The target is DNA-packaging protein FI from Enterobacterales.

Target sequence: MASKDELIASLKELGEKLGRELDTTGTPAELQLRVREAREEFEALSEESDDTEQPKPADKPDVATDTSAKDKAKAETKNALVKLRVLSTVHINALHETRNEVINIAYSGDVVRVSADVADDLLDSGYTENL

Starting minibinder: GEFEEIEIEELSEEEKELYRIVRLYLARKYGKPPEEGKIKARRNKKGTIIFIFYAEDGKTPLIFFFPPNEFKEIFEKLLKLQ

Backbone model:
């Protein structure tokens, strides 16, 4: 169990660094293989593979300066956003826990912000929980 | 809304398009199309539809969540992730 949870966390980190979603389903052995493959791909960009983080300024600032028209749809939905913890990896349109950035996938353990209507549905689904 | 399981054959045409892109995404991710029965569909009274995929271990689901006013937006994002 602890090793599976650690493998899932590693896949989350590597997916962010690679700019694509990585599957976190499967046996611990399958997850370890996926982590190794993803780490090898990321190492083409960096020498150290464990605990290495992608620099956060890679491309986020560009969106912040050009969001005046599109920011309206993301930041102003229903005037109230609800924070939920995701219990299983979900493909969804949501906002990041702390930044006004749209995410398209949330991994188990992530916190996202969604409109109240979407939050109701997510809670009813059983795949998220209130904080 | 409470979610109810719905058979794939009973999905609307729009919902079936969502199902097809989910299958394409999963086929690309795992290198093979999902077996019949590995994707479950649930829908609530608002029209929100969820696809749930269980990989071979059967334990850790991968969820595709489609609120009714976001079908096209999420569909297009999944298509771009190809």
């Amino acid at each position: 169990m602890a090793s599976k949870d650690e493998l899932i966390a590693s896949l989350k980190e590597l997916g962010e660094k690679l700019g694509r979603e990585l599957d976190t389903t499967g046996t611990p052995a399958e997850l370890q293989l996926r982590v190794r493959e993803a780490r090898e791909e990321f190492e083409a960009l960096s020498e150290e593979s464990d605990d290495t983080e992608q620099p956060k300024p890679a491309d986020k600032p560009d969106v912040a300066t050009d969001t005046s028209a599109k920011d309206k749809a993301k930041a102003e939905t229903k005037n109230a956003l609800v924070k939920l913890r995701v219990l299983s990896t979900v493909h969804i349109n949501a906002l990041h826990e702390t930044r006004n950035e749209v995410i398209n996938i949330a991994y188990s353990g992530d916190v996202v912000r969604v409109s109240a209507d979407v939050a109701d549905d997510l809670l009813d689904s059983g795949y998220t929980e209130n904080l | 809304g409470e979610f109810e399981e719905i058979e794939i054959e009973e999905l609307s045409e729009e919902e079936k398009e969502l199902y097809r892109i989910v299958r394409l995404y999963l086929a690309r991710k795992y290198g093979k199309p999902p077996e019949e029965g590995k994707i479950k569909a649930r829908r609530n009274k608002k029209g929100t539809i969820i696809f749930i995929f269980y990989a071979e271990d059967g334990k850790t689901p991968l969820i595709f969540f489609f609120p009714p006013n976001e079908f096209k937006e999420i569909f297009e994002k999944l298509l771009k992730l190809q």

All structures and binding changes here are computed by a model, not measured.

## Candidate 1

Binder N44 hydrogen-bonds to target D121, with which binder K46 forms a salt bridge. What does N44R/K46Y do?

Result: Predicted binding is weaker. R44 takes over the salt bridge, but Y46 makes no lasting contact and binder G1 loses its bond to target D124. Accommodating arginine may displace the binder.

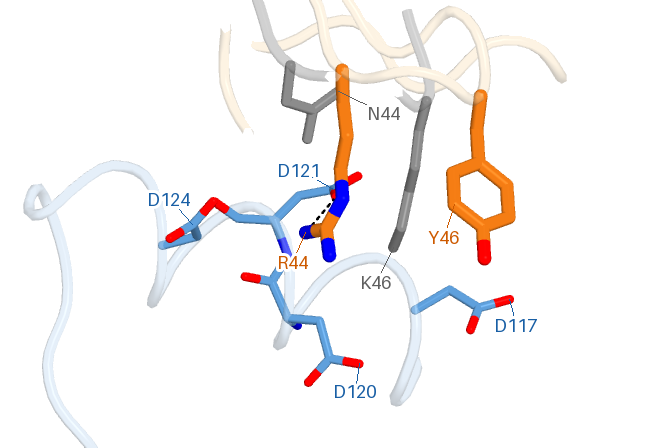
N44R/K46Y, old side chains gray and new orange, with target D117, D120, D121 and D124 in blue. In every panel, a dashed line is a polar contact in that particular model; the text goes by what most predictions agree on, which may be fewer bonds.

## Candidate 2

Binder E17 and T60 lack steady contacts, while E70 grazes target N93 and V118. How does E17R/T60L/E70Q fare?

Result: It is a better predicted binder and becomes the incumbent. Loop residue L60 packs against target S88, to which binder P61 gains a backbone hydrogen bond. Binder K46 and I50 also reach target D117 and S125, respectively. Better loop seating may contribute, though no mutation is isolated.

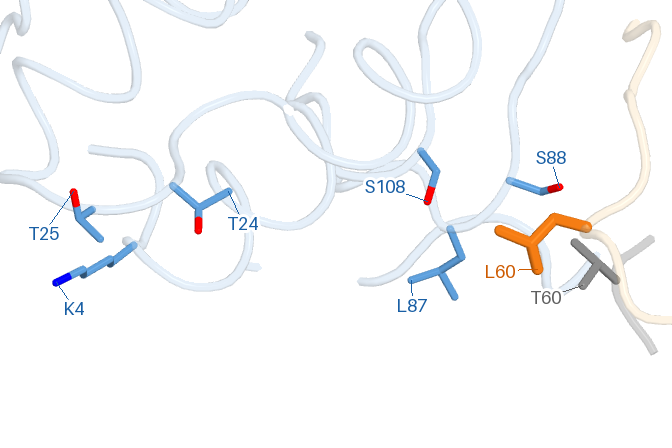
T60L with target L87, S88 and S108.

## Candidate 3

Binder I63, on strand 3, packs against target V90 and Y127. On helix 2, K77 touches target N104 and L78 grazes target H91. What follows from I63V/K77A/L78M?

Result: The combination is predicted to be neutral and is not kept. V63 preserves the packing and backbone bonds, suggesting valine suffices.

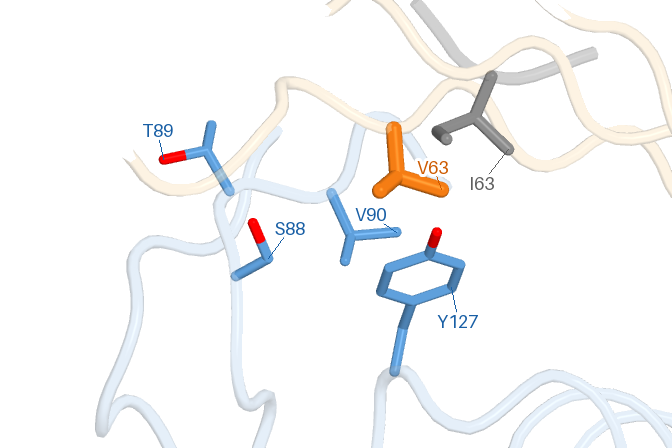
I63V with target T89, V90 and Y127.

## Candidate 4

Binder L60 touches target S88, and E73 hydrogen-bonds to target N93. On strand 3, F65 lies against target I92, V118, D121 and L122. What about L60D/F65L/E73F?

Result: Computed binding goes down. D60 leaves S88, L65 misses V118 and D121, and F73 trades a hydrogen bond for packing. Any of these losses could matter.

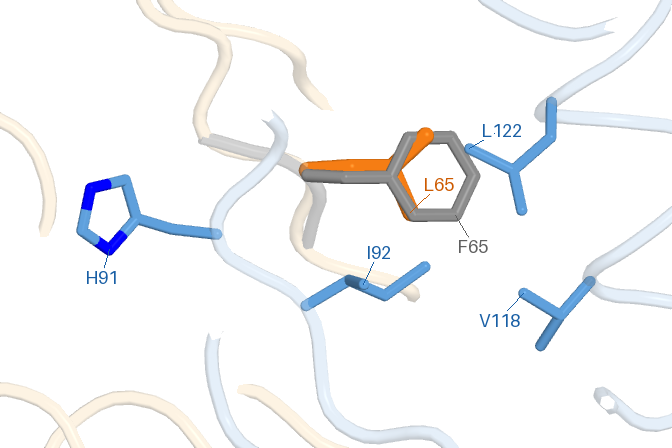
F65L with target I92, V118 and L122.

## Candidate 5

Binder G1, N44 and K77 contact target D124, D121 and N104, respectively. How does G1R/N44R/K77Q compare?

Result: It is predicted to bind worse, although R44 forms salt bridges with target D120, D121 and D124. The first residue's backbone bond disappears and binder E2 approaches the like-charged D124, perhaps outweighing those gains.

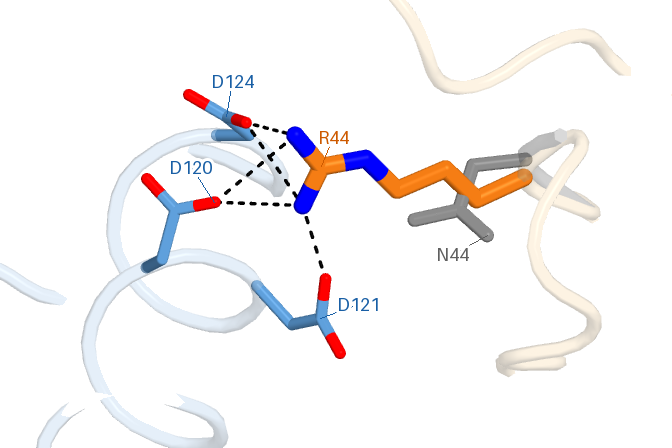
N44R with target D120, D121 and D124.

## Candidate 6

Binder Y25, on helix 1, touches target H91, P61 bonds to target S88, and I63 meets target V90 and Y127. What does Y25A/P61S/I63A do?

Result: Predicted binding is much weaker. A63 keeps its partners, but A25 loses H91 and the binder loop releases S88. Smaller side chains and a loop without rigid proline probably loosen the fit.

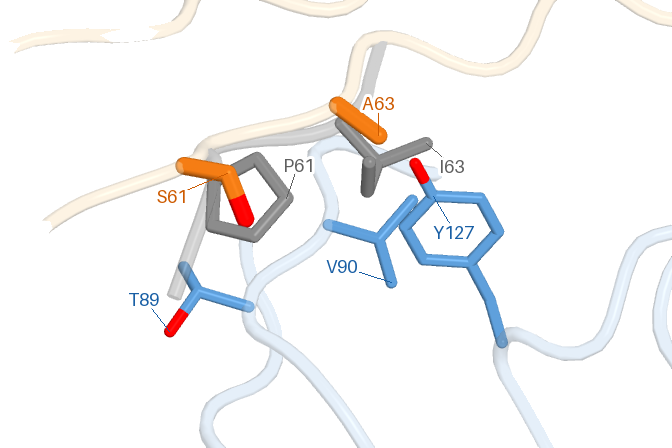
I63A/P61S with target T89, V90 and Y127.

## Candidate 7

Binder F3 rests on target D121, D124 and S125. Binder T48, on strand 2, hydrogen-bonds to D121, which binder F65 also touches. How does F3N/T48K/F65L fare?

Result: It is a far poorer predicted binder. The model cannot place it reliably, so its contacts are unknown. Removing two aromatic rings and a hydroxyl may undo the grip on the target helix.

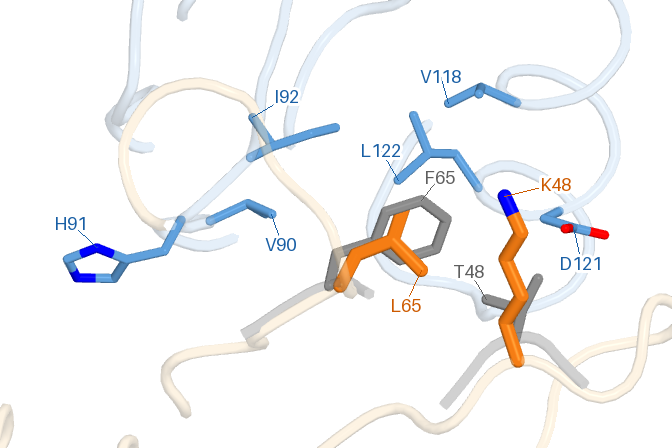
F65L/T48K laid onto the incumbent's pose, with target I92, V118, D121 and L122.

## Candidate 8

Binder L62, on strand 3, packs against target T89, while binder Q70 and L78 make only glancing contacts. What happens with L62H/Q70T/L78N?

Result: The set is predicted to be deleterious. H62 still meets T89, but binder E73 loses its bond to target N93, and K46 its salt bridge to target D117. Polar replacements for the leucines may disturb the binder's own packing.

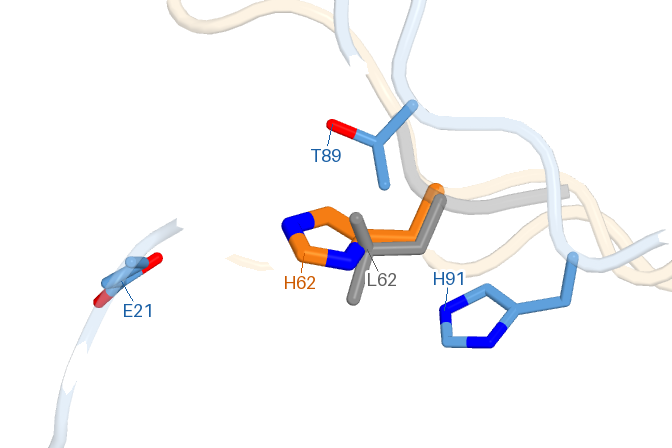
L62H with target T89 and H91.

## Candidate 9

Binder F3 covers target D121, D124 and S125, F64 touches target H91, and E73 bonds to target N93. What about F3L/F64Y/E73Q?

Result: Predicted binding is weaker. Y64 and Q73 keep their partners, while L3 bonds to D124 through its backbone but packs only against S125. Leucine probably covers the target helix less well than a flat ring.

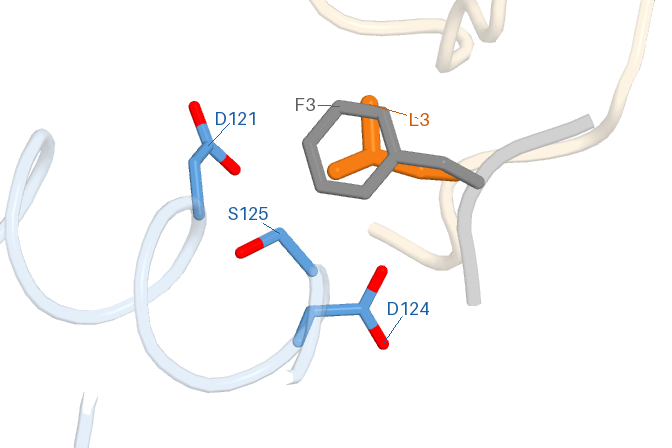
F3L with target D121, D124 and S125.

## Candidate 10

Binder L60 touches target S88, F65 sits between target I92 and the neighboring helix, and binder L81 has no regular partner. How does L60I/F65L/L81F compare?

Result: Computed binding goes down sharply. The binder loop loses S88, L65 loses target V118 and D121, and F81 merely brushes target N104. Loosening two sites together may explain the drop.

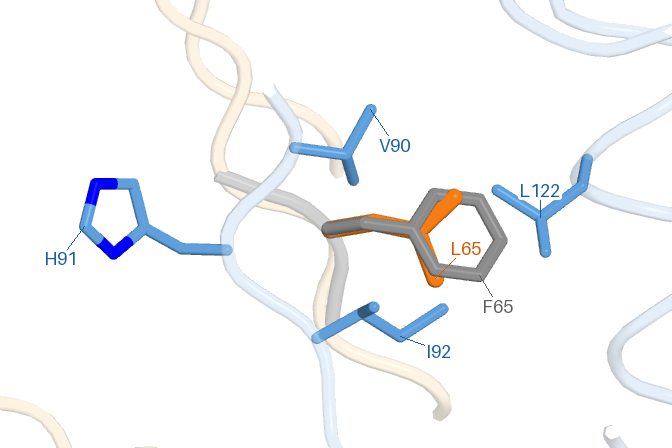
F65L with target V90, H91, I92 and L122.

## Candidate 11

Binder L62 and K77 touch target T89 and N104, respectively, and Q70 skims target N93 and V118. What does L62P/Q70R/K77A do?

Result: It is predicted to bind much worse. The contacts do not explain this, since packing persists and R70 gains a bond to the N93 backbone. Proline may distort strand 3, which pairs with the target backbone.

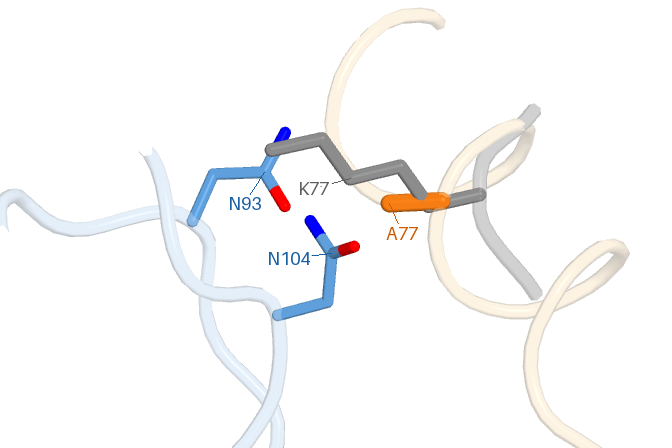
K77A with target N93 and N104.

## Candidate 12

Binder G1 bonds through its backbone to target D124, L62 touches target T89, and I63 meets target V90 and Y127. How does G1S/L62I/I63V fare?

Result: Predicted binding is stronger, making this the incumbent. Those contacts persist, and binder P67 now reaches target V118. Beta-branched isoleucine favors strands and may steady this one, though the credit cannot be divided.

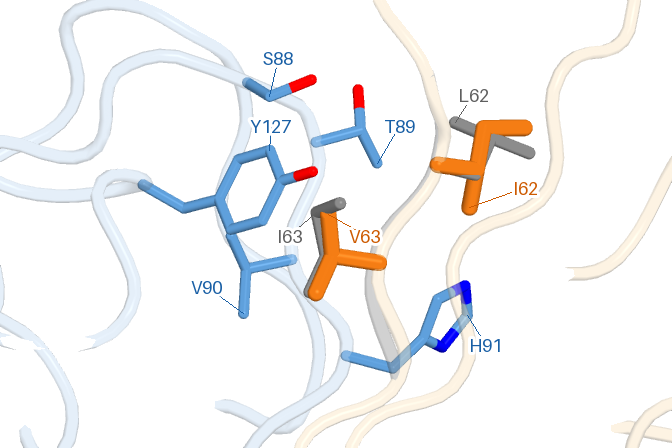
I63V/L62I with target T89, V90, H91 and Y127.

## Candidate 13

Binder K46 forms salt bridges with target D117 and D121, I62 touches target T89, and binder K80 lacks steady contacts. What follows from K46Y/I62V/K80L?

Result: Computed binding is about level, so the incumbent stays. V62 keeps T89, while Y46 only grazes D121, suggesting the salt bridges are dispensable.

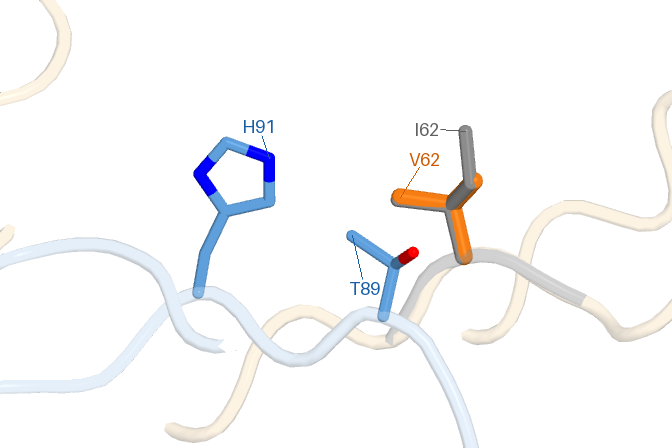
I62V with target T89 and H91.

## Candidate 14

Binder K29, on helix 1, pairs with target E37, and loop residue K46 with target D117 and D121. What about K29E/K46R?

Result: The pair is predicted to be neutral and is not kept. Of those salt bridges only the one to D121 survives, so the others apparently add little.

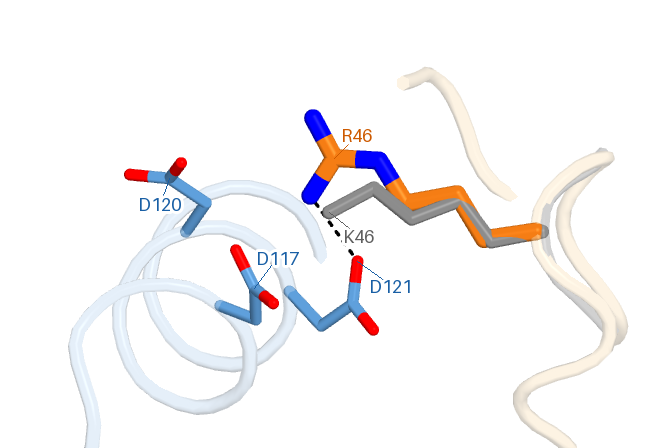
K46R with target D117, D120 and D121.

## Candidate 15

Binder F65 packs against target I92, D121 and L122, while binder K80 has no regular partner. How does F65Y/K80I compare?

Result: It is a poorer predicted binder. Y65 adds a hydrogen bond to D121 and touches target V118, but binder P67 loses V118 and I74 loses target N93. Fitting a hydroxyl into this largely hydrophobic site may cost more than it returns.

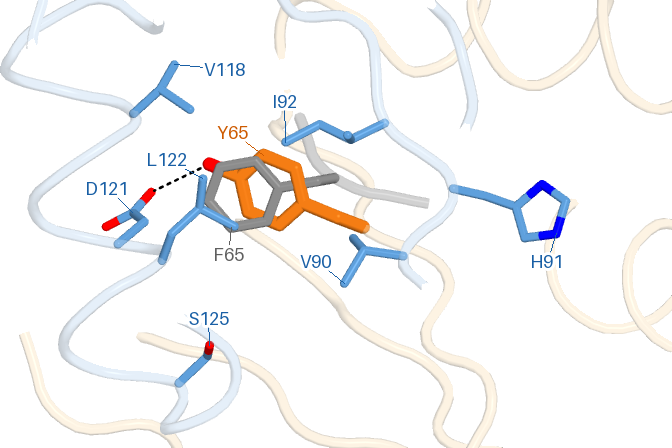
F65Y with target I92, V118, D121 and L122.

## Candidate 16

On binder helix 2, I74 touches target N93 and K77 touches target N104. What does I74M/K77N do?

Result: The pair is predicted to be beneficial and gives a new incumbent. M74 reaches target I92 as well as N93, while N77 only brushes N104. Flexible methionine plausibly extends the hydrophobic contact, though it is not tested alone.

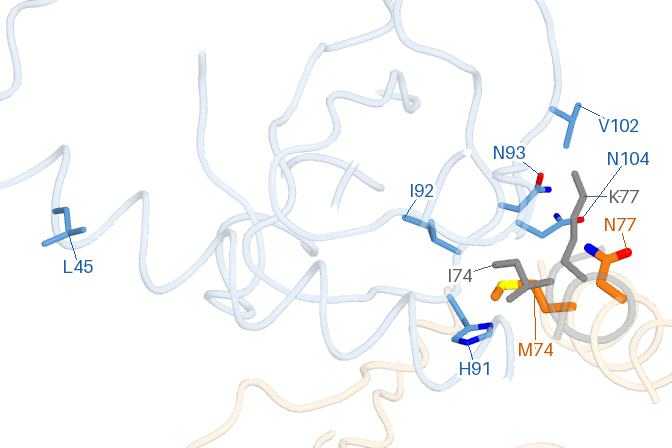
I74M/K77N with target I92, N93 and N104.

## Candidate 17

Binder Y30 lacks steady contacts, F64 lies against target H91, and Q70 skims target N93 and V118. How does Y30F/F64S/Q70H fare?

Result: Computed binding goes down. S64 hydrogen-bonds to H91, and neither F30 nor H70 engages the target. A small polar group probably cannot replace aromatic packing against histidine.

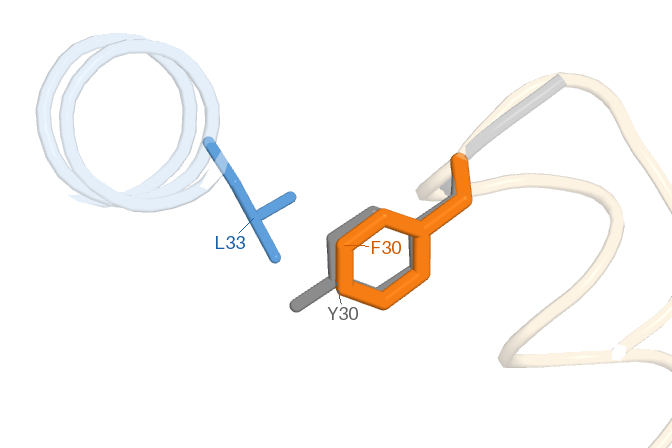
Y30F with target L33.

## Candidate 18

Binder Y25 touches target H91, K46 pairs with target D117 and D121, and F65 meets target I92, D121 and L122. What happens with Y25R/K46L/F65L?

Result: Predicted binding is essentially unchanged, and the incumbent stays. R25 and L46 make only light contacts, but L65 keeps phenylalanine's partners, including D121, which may explain why leucine is tolerated this time.

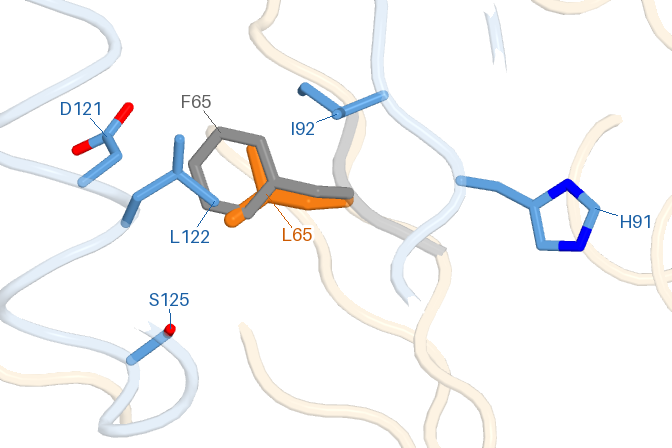
F65L with target I92, D121 and L122.

## What the target wants

The best design combines E17R/T60L/E70Q, G1S/L62I/I63V and I74M/K77N, and is predicted to bind far better than the start.

Final sequence: SEFEEIEIEELSEEEKRLYRIVRLYLARKYGKPPEEGKIKARRNKKGTIIFIFYAEDGKLPIVFFFPPNQFKEMFENLLKLQ

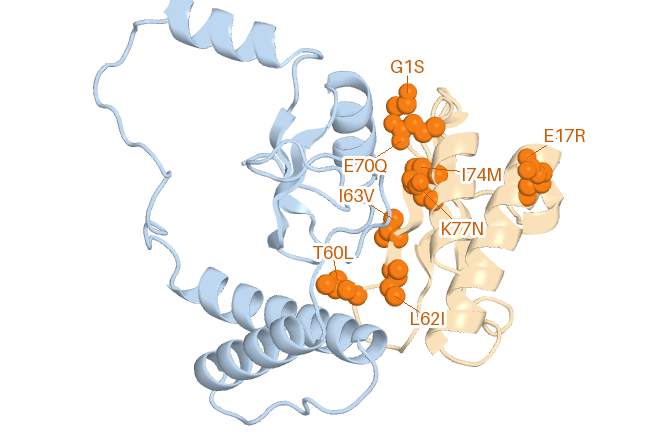
The final complex, target pale blue and binder pale orange, with mutated side chains as orange spheres.

The predictions favor a binder strand whose positions 63 and 65 pair with the backbone of target T89 and H91. It does best with beta-branched residues at 62 and 63, F64 against target H91, and F65 against target I92 and L122. Around it, they favor F3 on the target helix, short hydrogen-bonding N44 and T48 at target D121, L60 and P61 near target S88, and M74 reaching target I92.

They disfavor combinations containing proline at 62, arginine at 44, smaller residues at 3 or 64, or tyrosine at 65, where leucine is tolerated only once. Since mutations always come in groups, these preferences are inferences, but preserved packing appears to matter more than extra salt bridges.